Side-chain requirements for a minibinder against FdhD

A protein surface that mixes acidic and oily groups poses a chemical problem: a binder must cover the oily parts without leaving buried charges unpartnered. The site studied here, on the sulfur carrier protein FdhD from Marinomonas, was such a surface, comprising a β-strand, neighbouring helices and an N-terminal loop. All structures were computed, and the changes in binding reported below are predictions rather than measurements.

Target sequence: MQHSTLSFPSHKSQTFDRGDLVSDHAESVELVVETPLAISVNGIVHAVMMVTPSHLDAFVIGFVRTEGIVRHLDDIRDMEWQHTHSDLGIHSLEINLVLSPRRFAQFKQRKHRHLGASGCGLCGVESLDQALPALDVLPFSAPIDQATLARLKTQLSDRQTLGKLTGAIHAALLISPQGEPIFCMEDIGRHNALDKVIGYALQQGIHLHNHSVVMTSRCSTELIQKAVRVGLSRLIHLASPSTLAVKLAQHYGLTLIHLPKQDAPRVFASSQPPEGKDHEQKDHE

Starting 64-residue minibinder: MIRIGENSVSLPVTEDTPEDEVRAVVRMFDELSEFSPGRWVLRRRPKRSESGKLLADLLVERID

A model of the two together, with the target as the first chain:
Amino acid sequence: MQHSTLSFPSHKSQTFDRGDLVSDHAESVELVVETPLAISVNGIVHAVMMVTPSHLDAFVIGFVRTEGIVRHLDDIRDMEWQHTHSDLGIHSLEINLVLSPRRFAQFKQRKHRHLGASGCGLCGVESLDQALPALDVLPFSAPIDQATLARLKTQLSDRQTLGKLTGAIHAALLISPQGEPIFCMEDIGRHNALDKVIGYALQQGIHLHNHSVVMTSRCSTELIQKAVRVGLSRLIHLASPSTLAVKLAQHYGLTLIHLPKQDAPRVFASSQPPEGKDHEQKDHE
Amino acid sequence: MIRIGENSVSLPVTEDTPEDEVRAVVRMFDELSEFSPGRWVLRRRPKRSESGKLLADLLVERID
């Protein structure tokens, strides 16, 4: 499963001169490129994302899967890329996804419901449970071992090529069920880095159950929902989670681990073995 | 193999297609688009290989 992915390479960084406010000396530094990407579905504009322009096929595939626009990669009939420029001369990219007729009809139906609910978008939402997406609880995944956890920070840092050059970028590293690094994705946006890794996995035919993603950023509720939607078993973060992120991970059965800089890993949520009704009754009798 | 026409560049992709050929087609698309902005489209048509891998054929074509 370690074959090269097809990617859409573009400029990932640019060199700029930087000065000190008090000195005559300037130094050259590399800064991360941020490119607008307009995403359309069968010609209907869906979103504009700010991306680092690398591995954009993987990004778009991951994005539409984690956002629930498609359920299978076979739903995508074509991917049509164009370069564009604004009136300000700002370079941007456009992607048009051509979906199967069935999936496009469902996409249009979703768009229509959102427009019709604009005046009462919050009507009928009585609790947080009603505001959360209806996602299935993840299947059981056995704990990741401590030896694997101990290696993850080094494995991530060794693979952050843009991070080494620019020093200001998010990264996501895909880890196999056996604890081996598969591929590292980098982007100015933390959600984009996860989408790139998921898109890469889907391109390789990888089923994400029992896989982990190690991320440099904080865990957000959106990252949890994206991971759960695609059946990813574990998120592992170098920054501590919020209390809401922990509660959501526990709710969905997502394993959530924090790797502190100078301390042992902290498990904030873990997968639970399924309980059988008959098993529980038999144990008491 | 890469095929170059007057208004198109195409590459059917297999598991054996060198990464450098894929990158070359994408680079041609970037260069053509730089000289003639908005006049070129890159289509990536998903397909499954015999081993079940997701690949994508590449087609760069001019639009008028």

In the starting model, the binder's second strand paired with the target's strand, its Leu42 and Arg44 making backbone hydrogen bonds to target Trp81 and Met79. The binder's helix lay against target Phe8 and His83, and its third strand reached Leu73 and Gln203. Each trial edited the running best, initially this design.

The first trial changed arginine 44 to glutamine, and predicted binding was far weaker. Besides its backbone bond, the arginine had packed against target Asp57 and formed a salt bridge with it. The variant had no reliable bound model. The shorter glutamine may have been unable to cover the same surface or reach the aspartate.

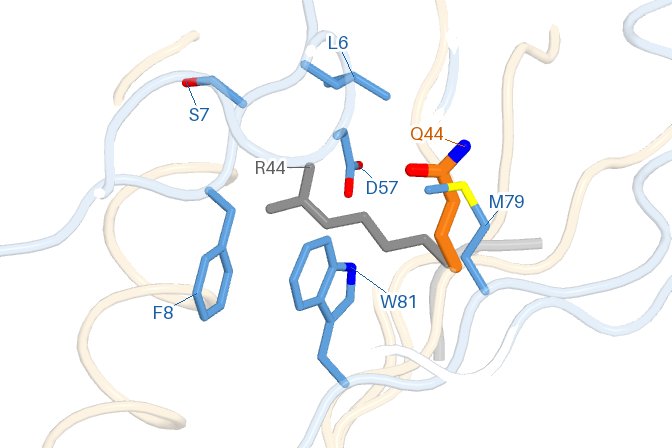
Arginine 44 to glutamine, overlaid on the earlier pose near target Asp57, Met79 and Trp81, with the old side chain gray, the new one orange and target residues blue. Throughout, dashed lines are the polar contacts of just the one model drawn; the text goes by what most predictions agree on, which may be fewer bonds.

Changing leucine 42 to glutamate was also predicted to be strongly deleterious. The leucine had rested against target Phe8 and Trp81, and the variant could not be placed with confidence. A carboxylate was probably a poor substitute for a snug hydrocarbon beside these aromatic rings.

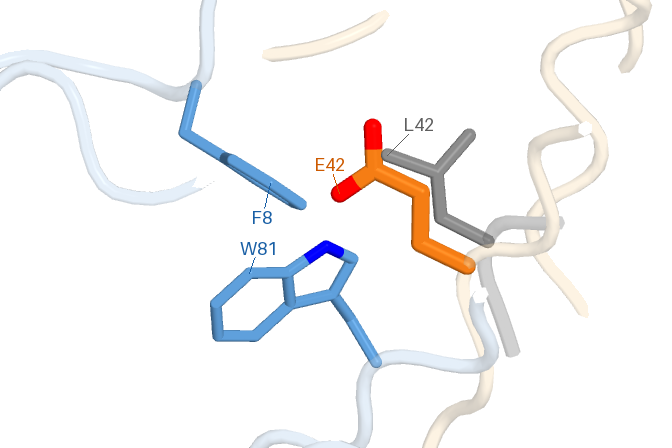
Leucine 42 to glutamate, with target Phe8 and Trp81.

Valine 41 to tyrosine, on the same strand, came out far behind in the prediction. The valine had packed against target Glu80 and Gln82; with tyrosine, the binding mode was uncertain. A small, β-branched residue suits a strand, and the large ring may have disturbed the pairing.

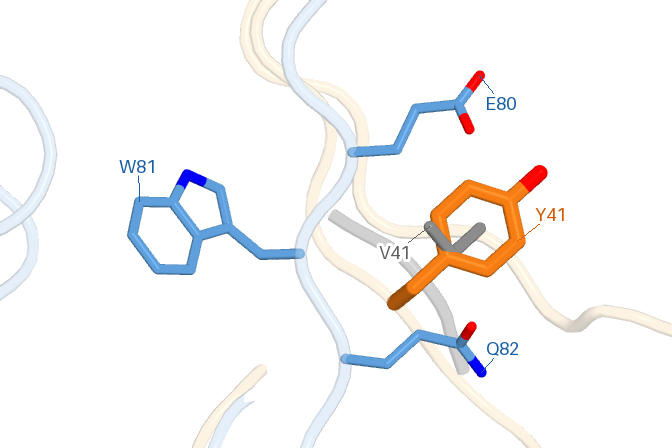
Valine 41 to tyrosine, overlaid on the earlier pose beside target Glu80, Trp81 and Gln82.

Valine 13 to tryptophan, in a binder loop, was expected to hurt. The valine had made no persistent contact, whereas the tryptophan lay against target His3 and Ser4. Binder Arg39 also gained a hydrogen bond to Gln82, and Arg44 met Trp81. These additions did not explain the setback, but showed that more contact need not improve a prediction.

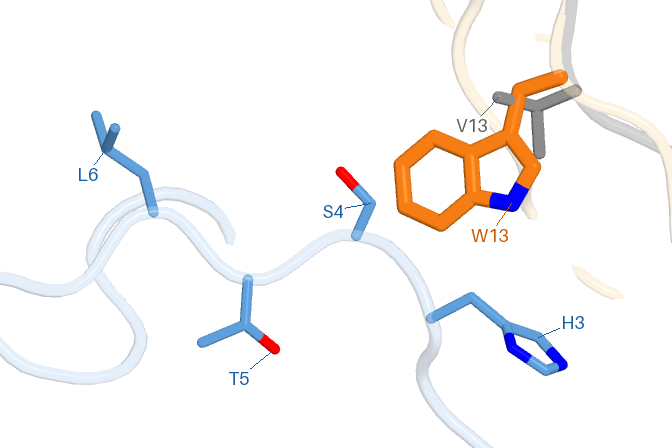
Valine 13 to tryptophan, with target residues His3 through Leu6.

With aspartate 30 changed to tryptophan in the helix, predicted binding was weaker. A hydrogen bond to target His83 gave way to packing against Phe8, His83 and His91. Binder Val26 left Phe8, while Arg39 and Arg44 made the same gains as in the preceding trial. The ring perhaps failed to repay the loss of a well-placed polar bond.

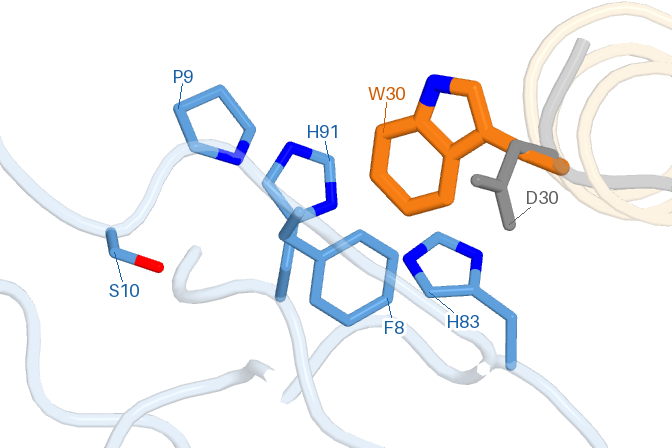
Aspartate 30 to tryptophan, near target Phe8, His83 and His91.

Arginine 23 to glutamate, also in the helix, gave what was expected to be a much weaker binder. The arginine had no consistent target partner, yet no dependable complex emerged for the variant. Contacts offered no explanation, although added negative charge could be unfavorable near an acidic site.

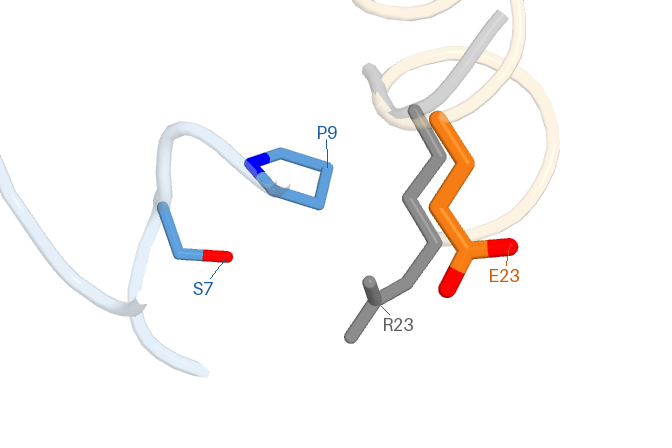
Arginine 23 to glutamate, overlaid on the earlier pose near target Ser7 and Pro9.

Leucine 32 to tyrosine came out ahead in the prediction and became the running best. Neither residue at this helix position maintained contact with the target. Elsewhere, binder Arg44 gained packing against Trp81 and Pro46 against Ile76, while Val26 and Phe29 lost contact with Phe8. The benefit was presumably indirect, perhaps through how the helix sat against the binder's own strands.

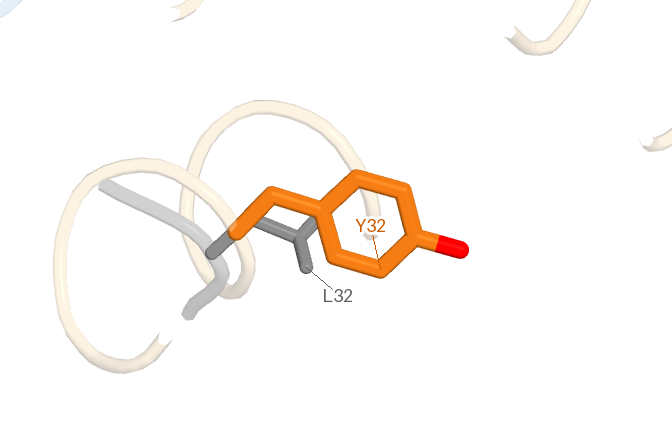
Leucine 32 to tyrosine, with no target residue near enough to draw.

On this background, phenylalanine 29 to leucine made predicted binding much weaker. From the helix, the ring had spanned target Trp81, Gln82 and His83, and the leucine variant found no convincing placement. A smaller aliphatic group probably could not replace that broad, flat surface.

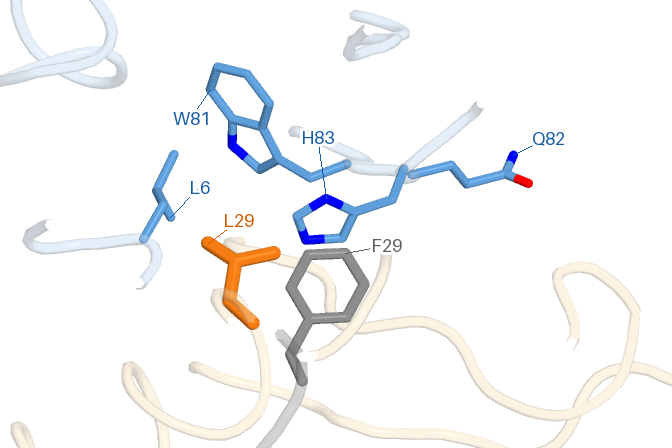
Phenylalanine 29 to leucine, overlaid on the earlier pose beside target Trp81, Gln82 and His83.

Proline 46 to isoleucine, in the second strand, was expected to hurt badly. The proline had packed against target Ile76, and its replacement left the complex poorly defined. Since both residues are nonpolar, the proline's compact shape or backbone constraint may have been what mattered.

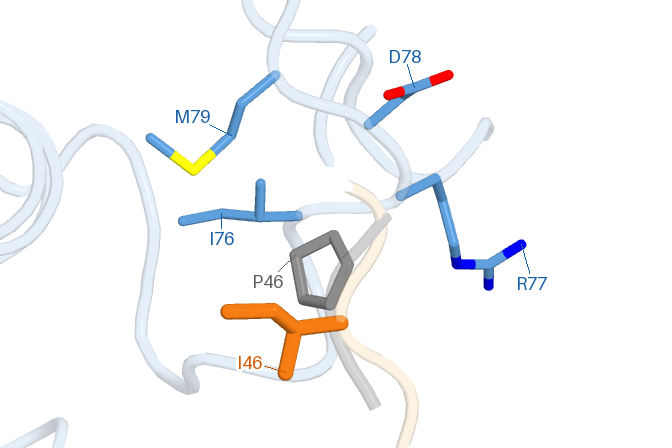
Proline 46 to isoleucine, overlaid on the earlier pose along target Ile76 through Met79.

Lysine 53 to valine, in the third strand, fell far behind in the prediction. The lysine had only grazed target Gln203 and Gln204, yet the variant had no trustworthy pose. Such light contact hardly accounted for the effect, though a long polar chain may suit these amides better.

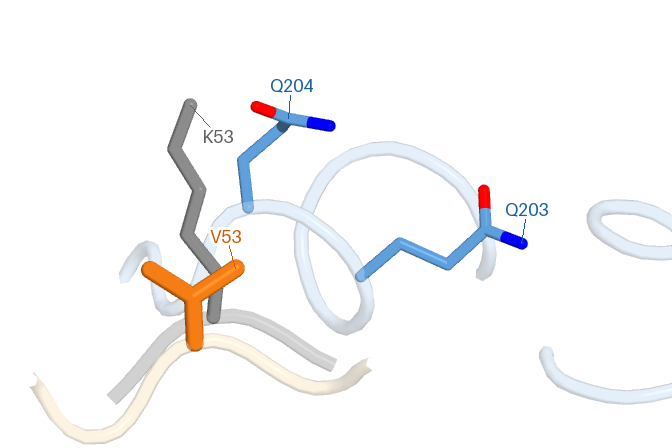
Lysine 53 to valine, overlaid on the earlier pose beside target Gln203 and Gln204.

Leucine 42 to phenylalanine was predicted to be highly deleterious. The leucine had retained its packing and backbone bond with target Trp81, but the variant's position was unresolved. Together with the glutamate result, this suggested that shape mattered here as well as hydrophobicity.

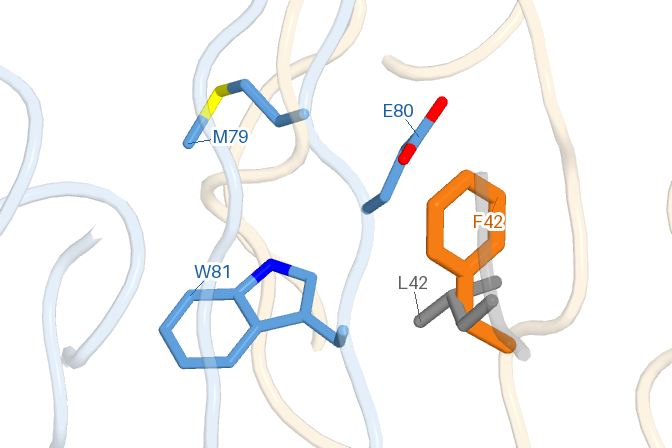
Leucine 42 to phenylalanine, overlaid on the earlier pose beside target Met79, Glu80 and Trp81.

Arginine 45 to tyrosine left predicted binding far weaker. This second-strand arginine had formed a salt bridge with target Asp78, and the variant yielded no credible complex. A neutral ring was probably a poorer partner for the carboxylate.

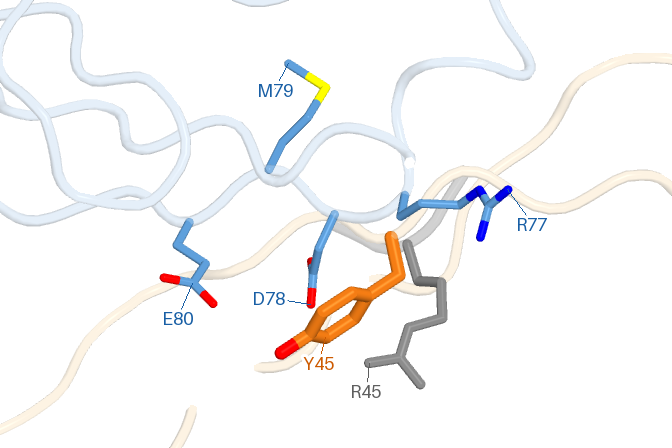
Arginine 45 to tyrosine, overlaid on the earlier pose near target Asp78.

Serine 33 to arginine, in the helix, was expected to produce a far weaker binder. The serine had sat against target His83, while the variant could not be modelled reliably on the target. There may have been too little room for a long, charged side chain.

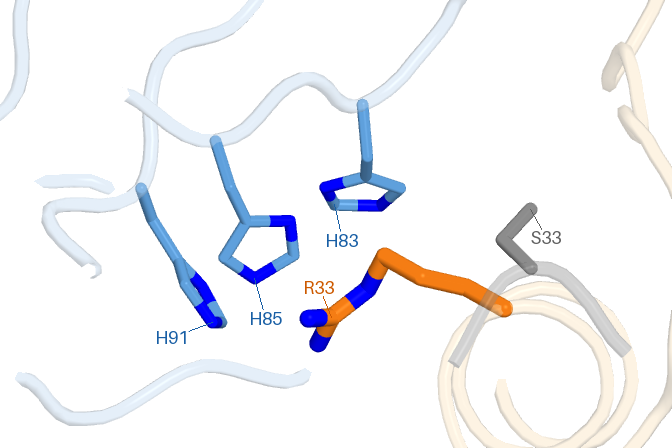
Serine 33 to arginine, with target His83, His85 and His91.

Alanine 56 to proline, in the third strand, was predicted to be beneficial and was carried forward with Tyr32. The alanine had lacked lasting contact; the proline brushed target Met79, against which binder Arg44 now also packed. Proline often disrupts strands, but here it may have steadied the backbone and helped enclose the methionine.

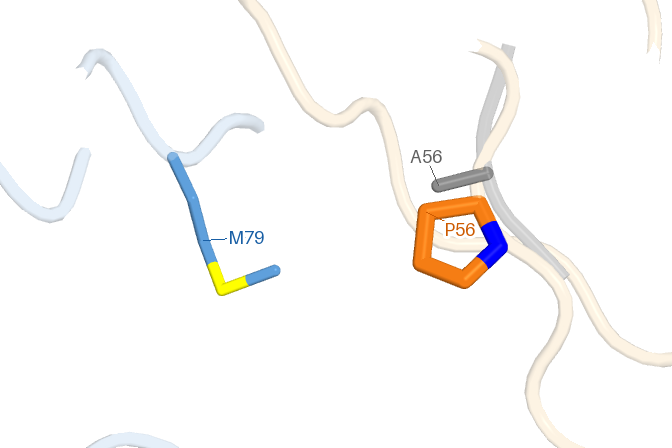
Alanine 56 to proline, with target Met79.

With arginine 44 changed to tryptophan, predicted binding was much stronger, and the edit was kept. The salt bridge to target Asp57 became a hydrogen bond, and packing extended from Met79 to Asp57 and Ile61, with the backbone bond to Met79 preserved. The pose shifted: binder Val26, Phe29 and Asp30 came against Phe8, and Leu54 lost a contact with Ile61. An indole offers both a hydrogen-bond donor and a broad nonpolar face, which plausibly suited this mixed patch. Glutamine's poor showing therefore probably reflected insufficient reach or bulk more than lost charge.

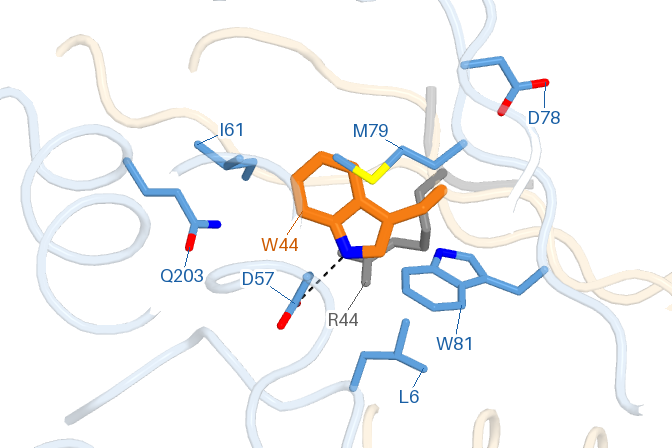
Arginine 44 to tryptophan, among target residues including Asp57, Ile61, Met79 and Trp81.

The best design overall carried Tyr32, Trp44 and Pro56. Its interface was modelled with confidence, and it came out far ahead of the start in the prediction.

Final sequence: MIRIGENSVSLPVTEDTPEDEVRAVVRMFDEYSEFSPGRWVLRWRPKRSESGKLLPDLLVERID

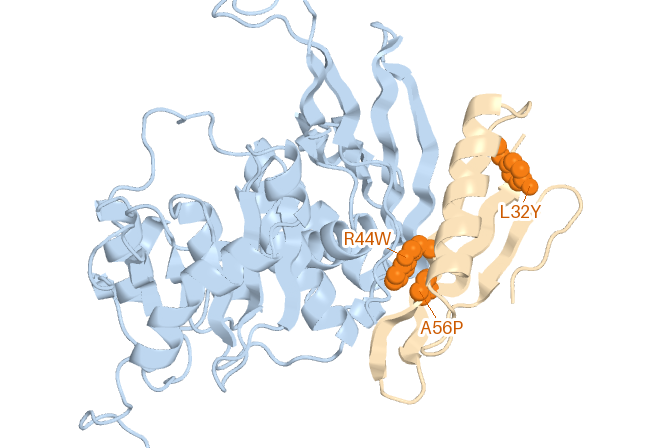
The final complex, with the target pale blue, the binder pale orange and side chains differing from the start as orange spheres.

The predictions favored a binder strand paired with target Met79 and Trp81, carrying a small branched residue at 41, leucine at 42, tryptophan at 44 against target Asp57 and Ile61, arginine at 45 beside target Asp78, and proline at 46. Binder Arg43, Arg48 and Leu54 also contributed contacts but were never varied. In the helix, the predictions favored phenylalanine at 29, small polar residues at 30 and 33 facing target His83, and tyrosine at 32; in the third strand, lysine at 53 and proline at 56. They disfavored glutamate at 23 or 42, smaller side chains at 29 or 44, and added bulk at 13, 30, 33, 41 or 42.